# Designing a minibinder for a bacterial DUF4160 protein

The target is a bacterial DUF4160 domain-containing protein.

Target sequence: MPVVFEKDGYKFFFYSNDHRPVHVHVRHGDGEAVFDVEDGVELRESQSMKVNELSRAQRLAREHRQLIVEKWYEHLG

Starting minibinder: MGYEELADEMLEFIHSTKNPTIKRKIKKAFSALLLAMDEFEGEPSEETLRKLRRVMRESREALEELKAEDQ

The two are predicted to dock like this:
Amino acid sequence: MPVVFEKDGYKFFFYSNDHRPVHVHVRHGDGEAVFDVEDGVELRESQSMKVNELSRAQRLAREHRQLIVEKWYEHLG
Amino acid sequence: MGYEELADEMLEFIHSTKNPTIKRKIKKAFSALLLAMDEFEGEPSEETLRKLRRVMRESREALEELKAEDQ
Repeated sequence: MPVVFEKDGYKFFFYSNDHRPVHVHVRHGDGEAVFDVEDGVELRESQSMKVNELSRAQRLAREHRQLIVEKWYEHLG
Repeated sequence: MGYEELADEMLEFIHSTKNPTIKRKIKKAFSALLLAMDEFEGEPSEETLRKLRRVMRESREALEELKAEDQ
């Protein structure tokens, strides 16, 4: 699994077989979420993540959106 | 202030609704609420608080309307 970046205990990564729309997986503690990042940043799904964790994960995804999209096309596009 | 409680309610609805159109709509409102919460917590000000209060009102309205539609 290619890791895109990791910050503050949040690991952002792709699966090798992911497909469009452009999205990123995030893990923090026991929780995980998926954000669509093609047109802004929006929660696709989550499991075992508290709202404050999702808010922080969304912020990190927004701050690093360009990197996430660039890495997507580099590895999966 | 209650914005975390509202966000929890919206997240619960996101996980429970089986209607994809309703799910997409509530996810959009939820994303807007998370952003307003983050902006306020990162820079507490009259402007970020005013925006947060407006988004909270809109989110509560969306939640109530979509729950009723989902019935």

Nothing here was measured: every structure and every effect on binding is a model's prediction.

## Helix 2 and the target's charged side chains

The first mutant makes three changes to the binder: Asp8Glu, Lys28His and Glu65Asp. Asp8, in helix 1, grazes the target's Val51; Lys28, in helix 2, grazes its Glu42; and Glu65, in helix 3, has no lasting contact. Judged against the starting design, the trio confers improved predicted binding and becomes the incumbent, the best design so far. Glu8 now packs on Val51 and His28 hydrogen-bonds to Glu42, while the binder's Ser31 moves a hydrogen bond from the backbone of the target's Val41 to that of Leu43. Any of these could contribute.

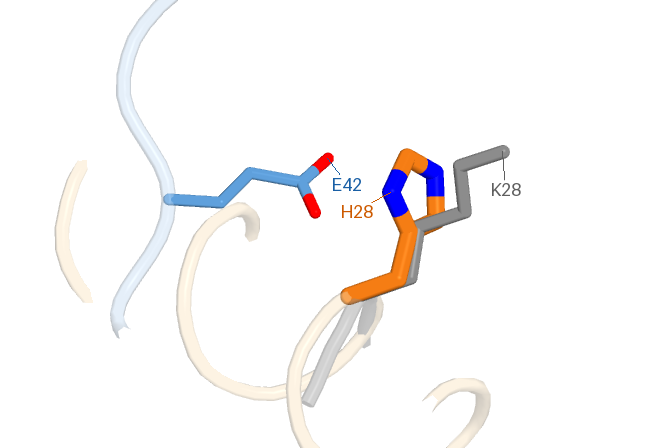
Lys28His beside the target's Glu42, with the old side chain gray, the new one orange and target residues blue. Only one of the repeated predictions is pictured each time, with dashes for its possible hydrogen bonds; the discussion ignores those that don't recur across predictions.

Next come Leu11Arg, Leu34Phe and Leu35Ile. Leu11 rests on the target's Leu54, Leu34 on its Leu54, Ser55 and Gln58, and Leu35 on its Arg62. Relative to the incumbent, the changes seem to strongly disfavor complex formation in the model. No reliable pose emerges. A charge or a bulky ring beside Leu54 could plausibly disrupt the packing.

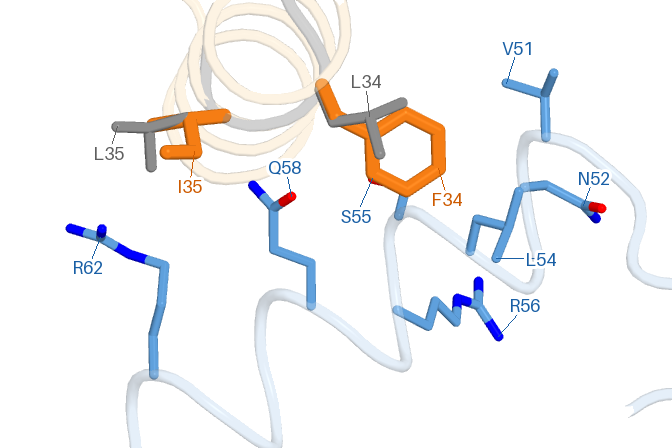
Leu34Phe and Leu35Ile, laid onto the incumbent's pose near the target's Leu54, Ser55, Gln58 and Arg62.

Gly42Arg replaces a helix 2 residue that has no steady contact with the target. The variant probably binds more strongly, the model predicts, and it becomes the incumbent. Arg42 packs on the target's Arg59 despite their like charges, and the binder's Glu4 gains a hydrogen bond to the target's Asn52. Glycine is a poor helix former, so replacing it may matter more than the new side chain's contact.

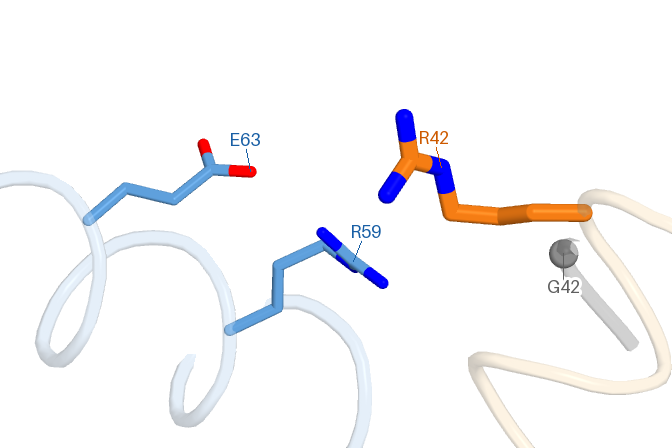
Gly42Arg with the target's Arg59 and Glu63.

The following mutant combines His28Lys, Glu39Ala and Lys51Glu. Of the old residues, only His28 steadily touches the target, through its hydrogen bond to Glu42. Predicted binding persists essentially unchanged, and the incumbent stays. None of the new residues makes a lasting contact, which suggests that the histidine's bond is dispensable.

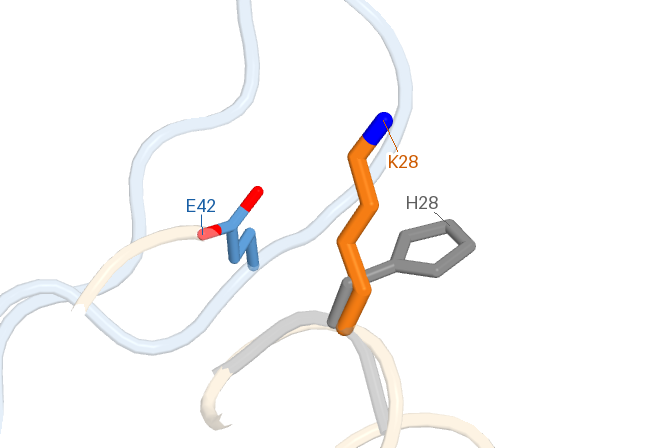
His28Lys near the target's Glu42.

## The patch around the target's Leu43, Val51 and Leu54

Glu4Leu, Lys27Pro and Leu34Val arrive together. Glu4 hydrogen-bonds to the target's Asn52, Lys27 packs on its Arg44 and bonds to that residue's backbone, and Leu34 spans its Leu54, Ser55 and Gln58. The predicted hold on the target is much looser. Leu4 reaches Val51 and Pro27 meets the target's Leu43, but Val34 keeps only Ser55. Lost packing at 34 and a proline inside helix 2 are both reasonable suspects.

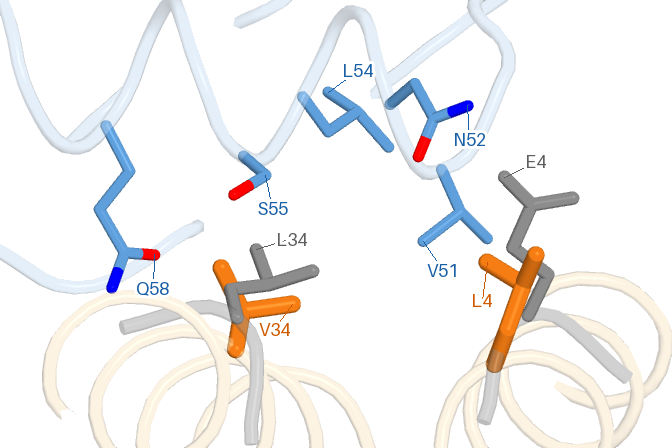
Leu34Val and Glu4Leu with the target's Val51, Asn52, Leu54, Ser55 and Gln58.

Another mutant carries Glu4Tyr, Ala7Val and Phe30Tyr. Besides Glu4's bond to the target's Asn52, this involves Ala7, which sits against its Val51, and Phe30, which lies on its Leu43 and Leu54. Judged against the incumbent, the set confers greatly diminished predicted binding. The model cannot place the binder with confidence. All three side chains grow, so crowding is one possible cause.

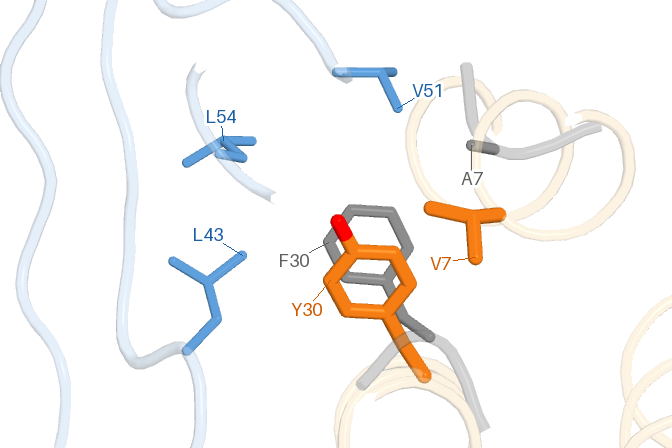
Phe30Tyr and Ala7Val with the target's Leu43, Val51 and Leu54.

Phe30Tyr is then tried alone, adding just a hydroxyl to the ring that covers the target's Leu43 and Leu54. In the model, it seems to strongly disfavor complex formation. Tyr30 still packs on both leucines, although the binder's Leu11 loses touch with the target's Val51. The likely cost is burying a polar group among hydrocarbon side chains without a hydrogen-bond partner. This change could by itself account for the previous result.

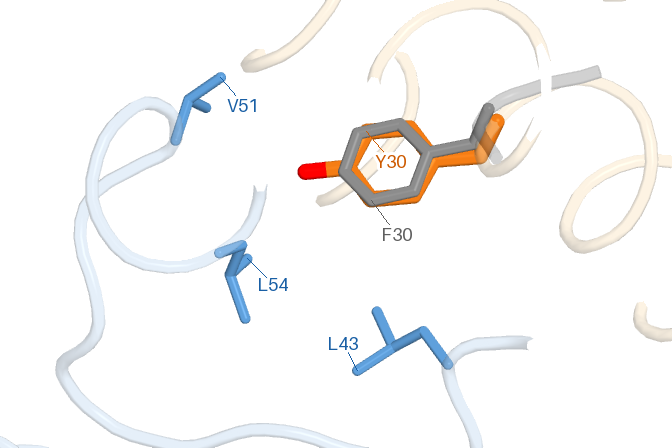
Phe30Tyr with the target's Leu43, Val51 and Leu54.

Glu4Met, also alone, replaces the helix 1 glutamate that bonds to the target's Asn52. The variant is predicted to bind about as strongly as the incumbent and is not kept. Met4 packs on the target's Val51 instead, apparently an even trade of a polar contact for a hydrophobic one.

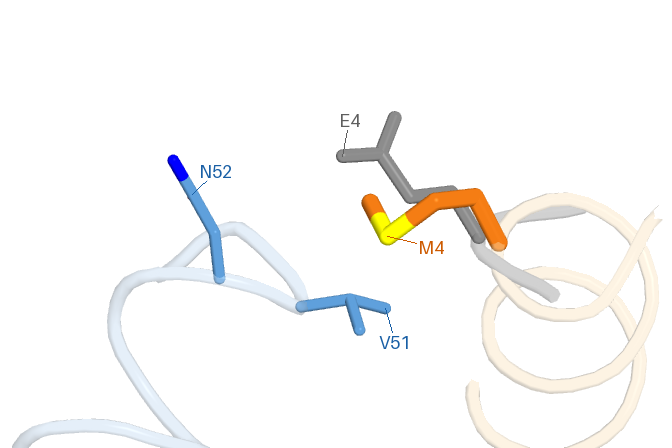
Glu4Met with the target's Val51 and Asn52.

Glu4Met returns with Lys27Gly and His28Lys. The old residues hydrogen-bond to the target's Asn52, Arg44 backbone and Glu42, respectively. Relative to the incumbent, predicted binding improves, and all three changes are carried forward. Met4 packs on Val51, Lys28 packs on Glu42, and Gly27 only brushes the target's Leu43. The binder's Ser31 regains a bond to the Leu43 backbone that had lapsed with Gly42Arg.

That bond also appeared with Glu4Met alone, so the contacts do not explain the gain. Removing Lys27's side chain may let helix 2 settle against the target's strand, but no mutant isolates that change.

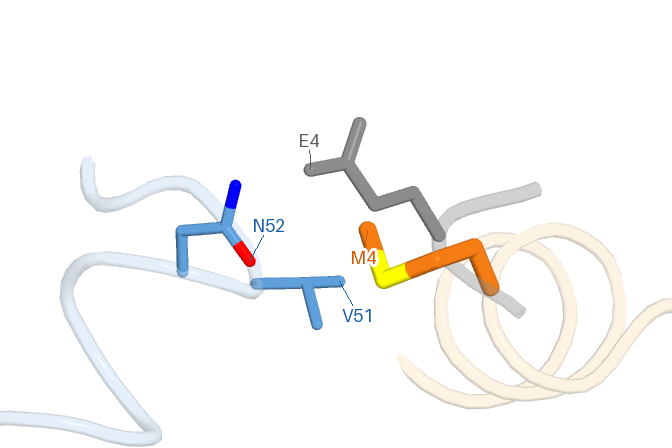
Glu4Met, in the triple mutant, beside the target's Val51 and Asn52.

Now come Leu11Phe, Phe30Arg and Leu35Met. Leu11 and Phe30 share the target's Leu54, Phe30 also covers its Leu43, and Leu35 leans on its Arg62. The computed hold is far looser, and no dependable pose is found. If the patch resists a hydroxyl at 30, it probably resists a full charge too, though the other changes may add to the loss.

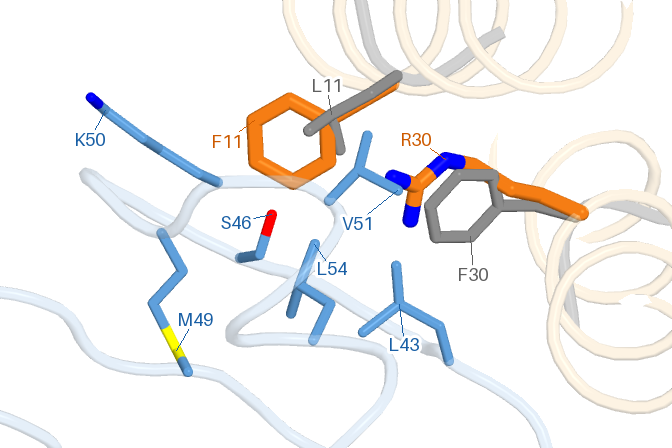
Leu11Phe and Phe30Arg, laid onto the incumbent's pose near the target's Leu43, Met49, Val51 and Leu54.

## Along the target's helix, from Val51 to Arg62

Glu8Ala, Leu34Ile and Leu35Val alter residues that, in turn, skim the target's Val51, cover its Leu54, Ser55 and Gln58, and pack on its Arg62. Judged against the incumbent, they confer diminished predicted binding. Ala8 and Val35 keep their predecessors' contacts, but Ile34 loses Leu54, as valine did. Side chains that branch next to the backbone may lack the shape to reach it, and they also suit helices less well than leucine.

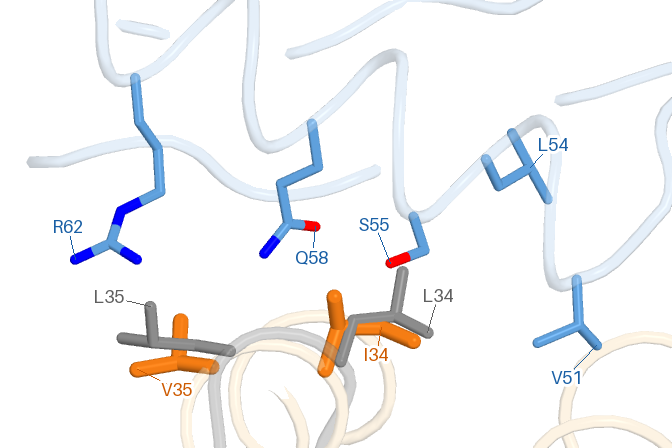
Leu34Ile and Leu35Val with the target's Leu54, Ser55, Gln58 and Arg62.

The next mutant has Ala7Ser, Leu35Pro and Arg42Phe, at positions that pack on the target's Val51, Arg62 and Arg59, respectively. Together they seem to disfavor the modelled complex. Ser7 still meets Val51, but Pro35 makes only glancing contact with the target's Gln58 and Arg62, and Phe42 makes none that lasts. The binder's Leu34 also slips off the target's Leu54, perhaps because the neighboring proline distorts helix 2.

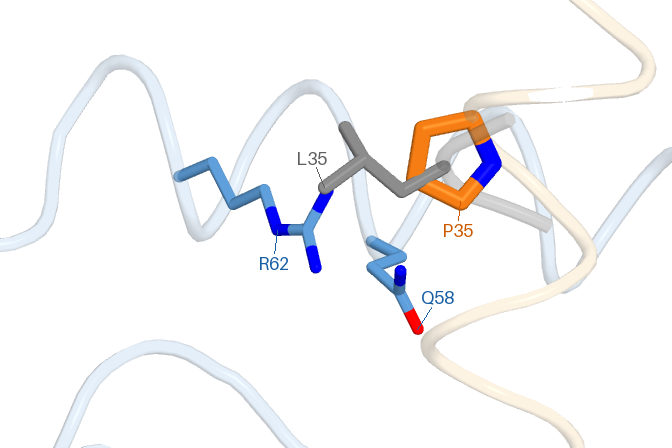
Leu35Pro with the target's Gln58 and Arg62.

Ala7Gln, on its own, lengthens the small side chain resting on the target's Val51. The variant probably binds less strongly, according to the model. Gln7 still packs on Val51, but the binder's Met4 no longer does. Alanine's small, nonpolar methyl group seems to fit this spot while leaving room for its neighbor.

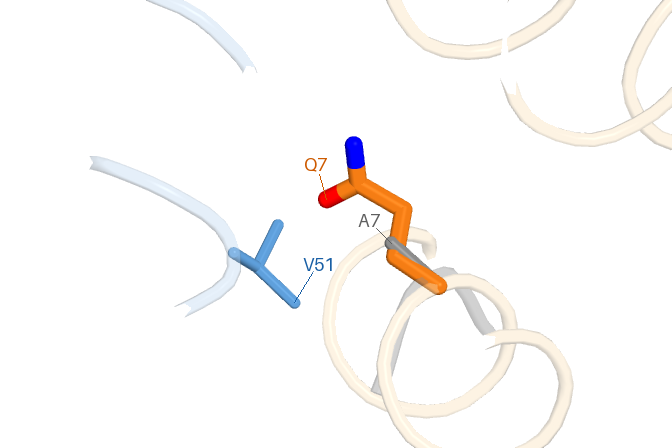
Ala7Gln against the target's Val51.

Met4Phe, Glu8Gln and Met37Ala all surround the target's Val51, which Met4 packs on and the other two touch lightly. Predicted binding persists at about the same level, so the incumbent remains. Phe4 contacts both Val51 and the target's Asn52, Gln8 packs on Val51, and Ala37 falls out of contact. These positions look tolerant, although opposing effects could be cancelling.

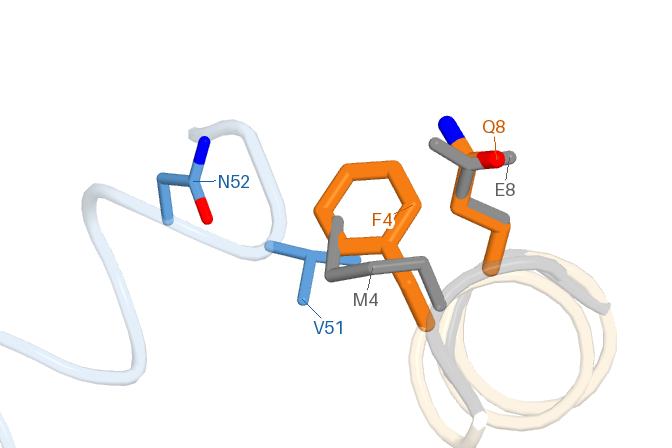
Met4Phe and Glu8Gln with the target's Val51 and Asn52.

## Between the target's strand and helix

Leu11Val, Ser31Tyr and Asp38Trp are tested together. Leu11 packs on the target's Leu54, and Asp38 forms a salt bridge with its Arg59. Ser31 packs on the target's Glu42 and hydrogen-bonds to both its Leu43 backbone and Gln58, linking strand and helix. The predicted hold is much looser.

The binder shifts, and Tyr31 lies against Leu43, Leu54 and Gln58, while the binder's Phe30 and Leu34 lose part of their packing. Val11 touches the target's Val51 and Leu54, but Trp38 hardly reaches Arg59. The tyrosine may be wedging the surfaces apart, and the missing salt bridge could add to the cost.

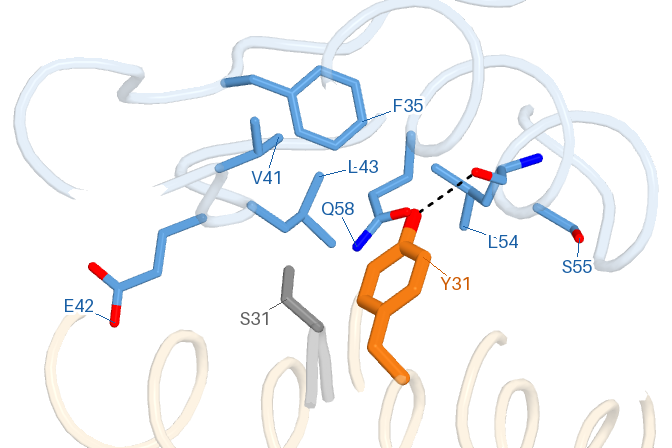
Ser31Tyr among the target's Phe35, Glu42, Leu43, Leu54 and Gln58.

Ser31Met changes only the serine, with its bonds to the target's Leu43 backbone and Gln58. Judged against the incumbent, it confers diminished predicted binding. Met31 packs on the target's Phe35, Leu43 and Gln58 and keeps a backbone bond to Gln58, but the hydroxyl's bonds are gone and the binder's Leu34 loses Gln58. Even a new salt bridge from the binder's Lys28 to the target's Glu42 does not compensate. As with tyrosine, extra bulk seems a poor substitute for a small, well-placed hydroxyl.

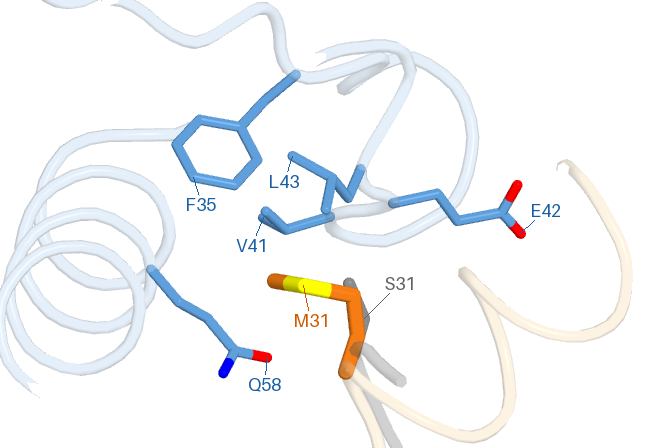
Ser31Met with the target's Phe35, Glu42, Leu43 and Gln58.

## The edges at the target's Arg59 and Val51

Arg42Asn replaces the arginine that packs on the target's Arg59. It seems to leave modelled complex formation unaffected, and Arg42 is retained. Asn42 scarcely touches Arg59, so lost packing may be offset by relief from charge repulsion. Alternatively, the earlier gain may have come mostly from removing glycine.

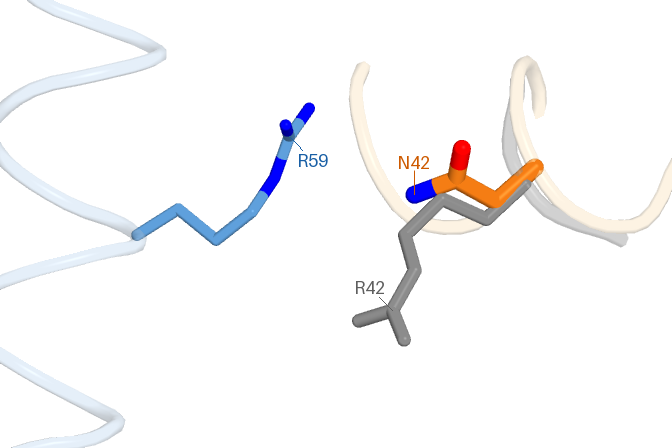
Arg42Asn near the target's Arg59.

Glu8Leu swaps a helix 1 residue that only skims the target's Val51. The variant is expected to bind about as strongly, and the incumbent stands. Leu8 does pack on Val51, but a contact at this edge apparently adds little.

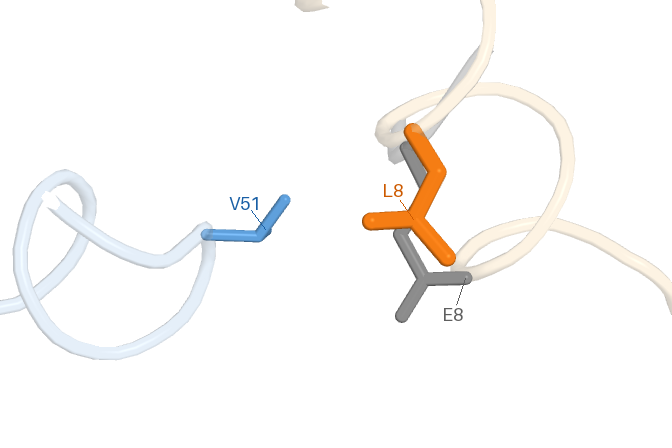
Glu8Leu beside the target's Val51.

## The whole interface

The best design carries Glu4Met, Asp8Glu, Lys27Gly, Gly42Arg and Glu65Asp, with position 28 back to lysine. Its predicted binding is far better than that of the starting design, and its interface is modelled with confidence.

Final sequence: MGYMELAEEMLEFIHSTKNPTIKRKIGKAFSALLLAMDEFEREPSEETLRKLRRVMRESREALEDLKAEDQ

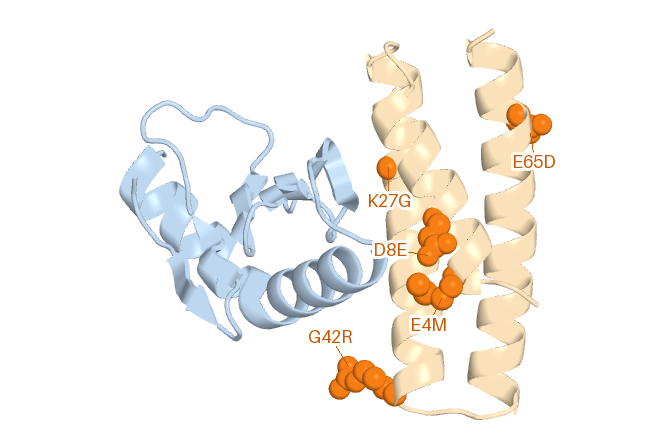
The final complex, with the target pale blue, the binder pale orange and side chains that differ from the start as orange spheres.

The predictions favor a binder that covers the target's Leu43, Val51 and Leu54 with closely fitted nonpolar side chains. Single changes make the clearest case for Phe30 on the two leucines, a small Ala7 against Val51, and Ser31 hydrogen-bonding to the target's Leu43 backbone and Gln58. The binder's Leu11 and Leu34 on Leu54, its Leu35 on the target's Arg62, and its Asp38 paired with the target's Arg59 also look worth keeping, though they were changed only in combinations. The binder's His15 bonds to the target's Ser46 but was never varied.

There is more freedom at binder positions 4, 8 and 28, and at 42 arginine or asparagine appears preferable to glycine. The predictions argue against polar or charged groups at 30, bulk at 7 or 31 and, more tentatively, valine or isoleucine at 34 and proline within helix 2.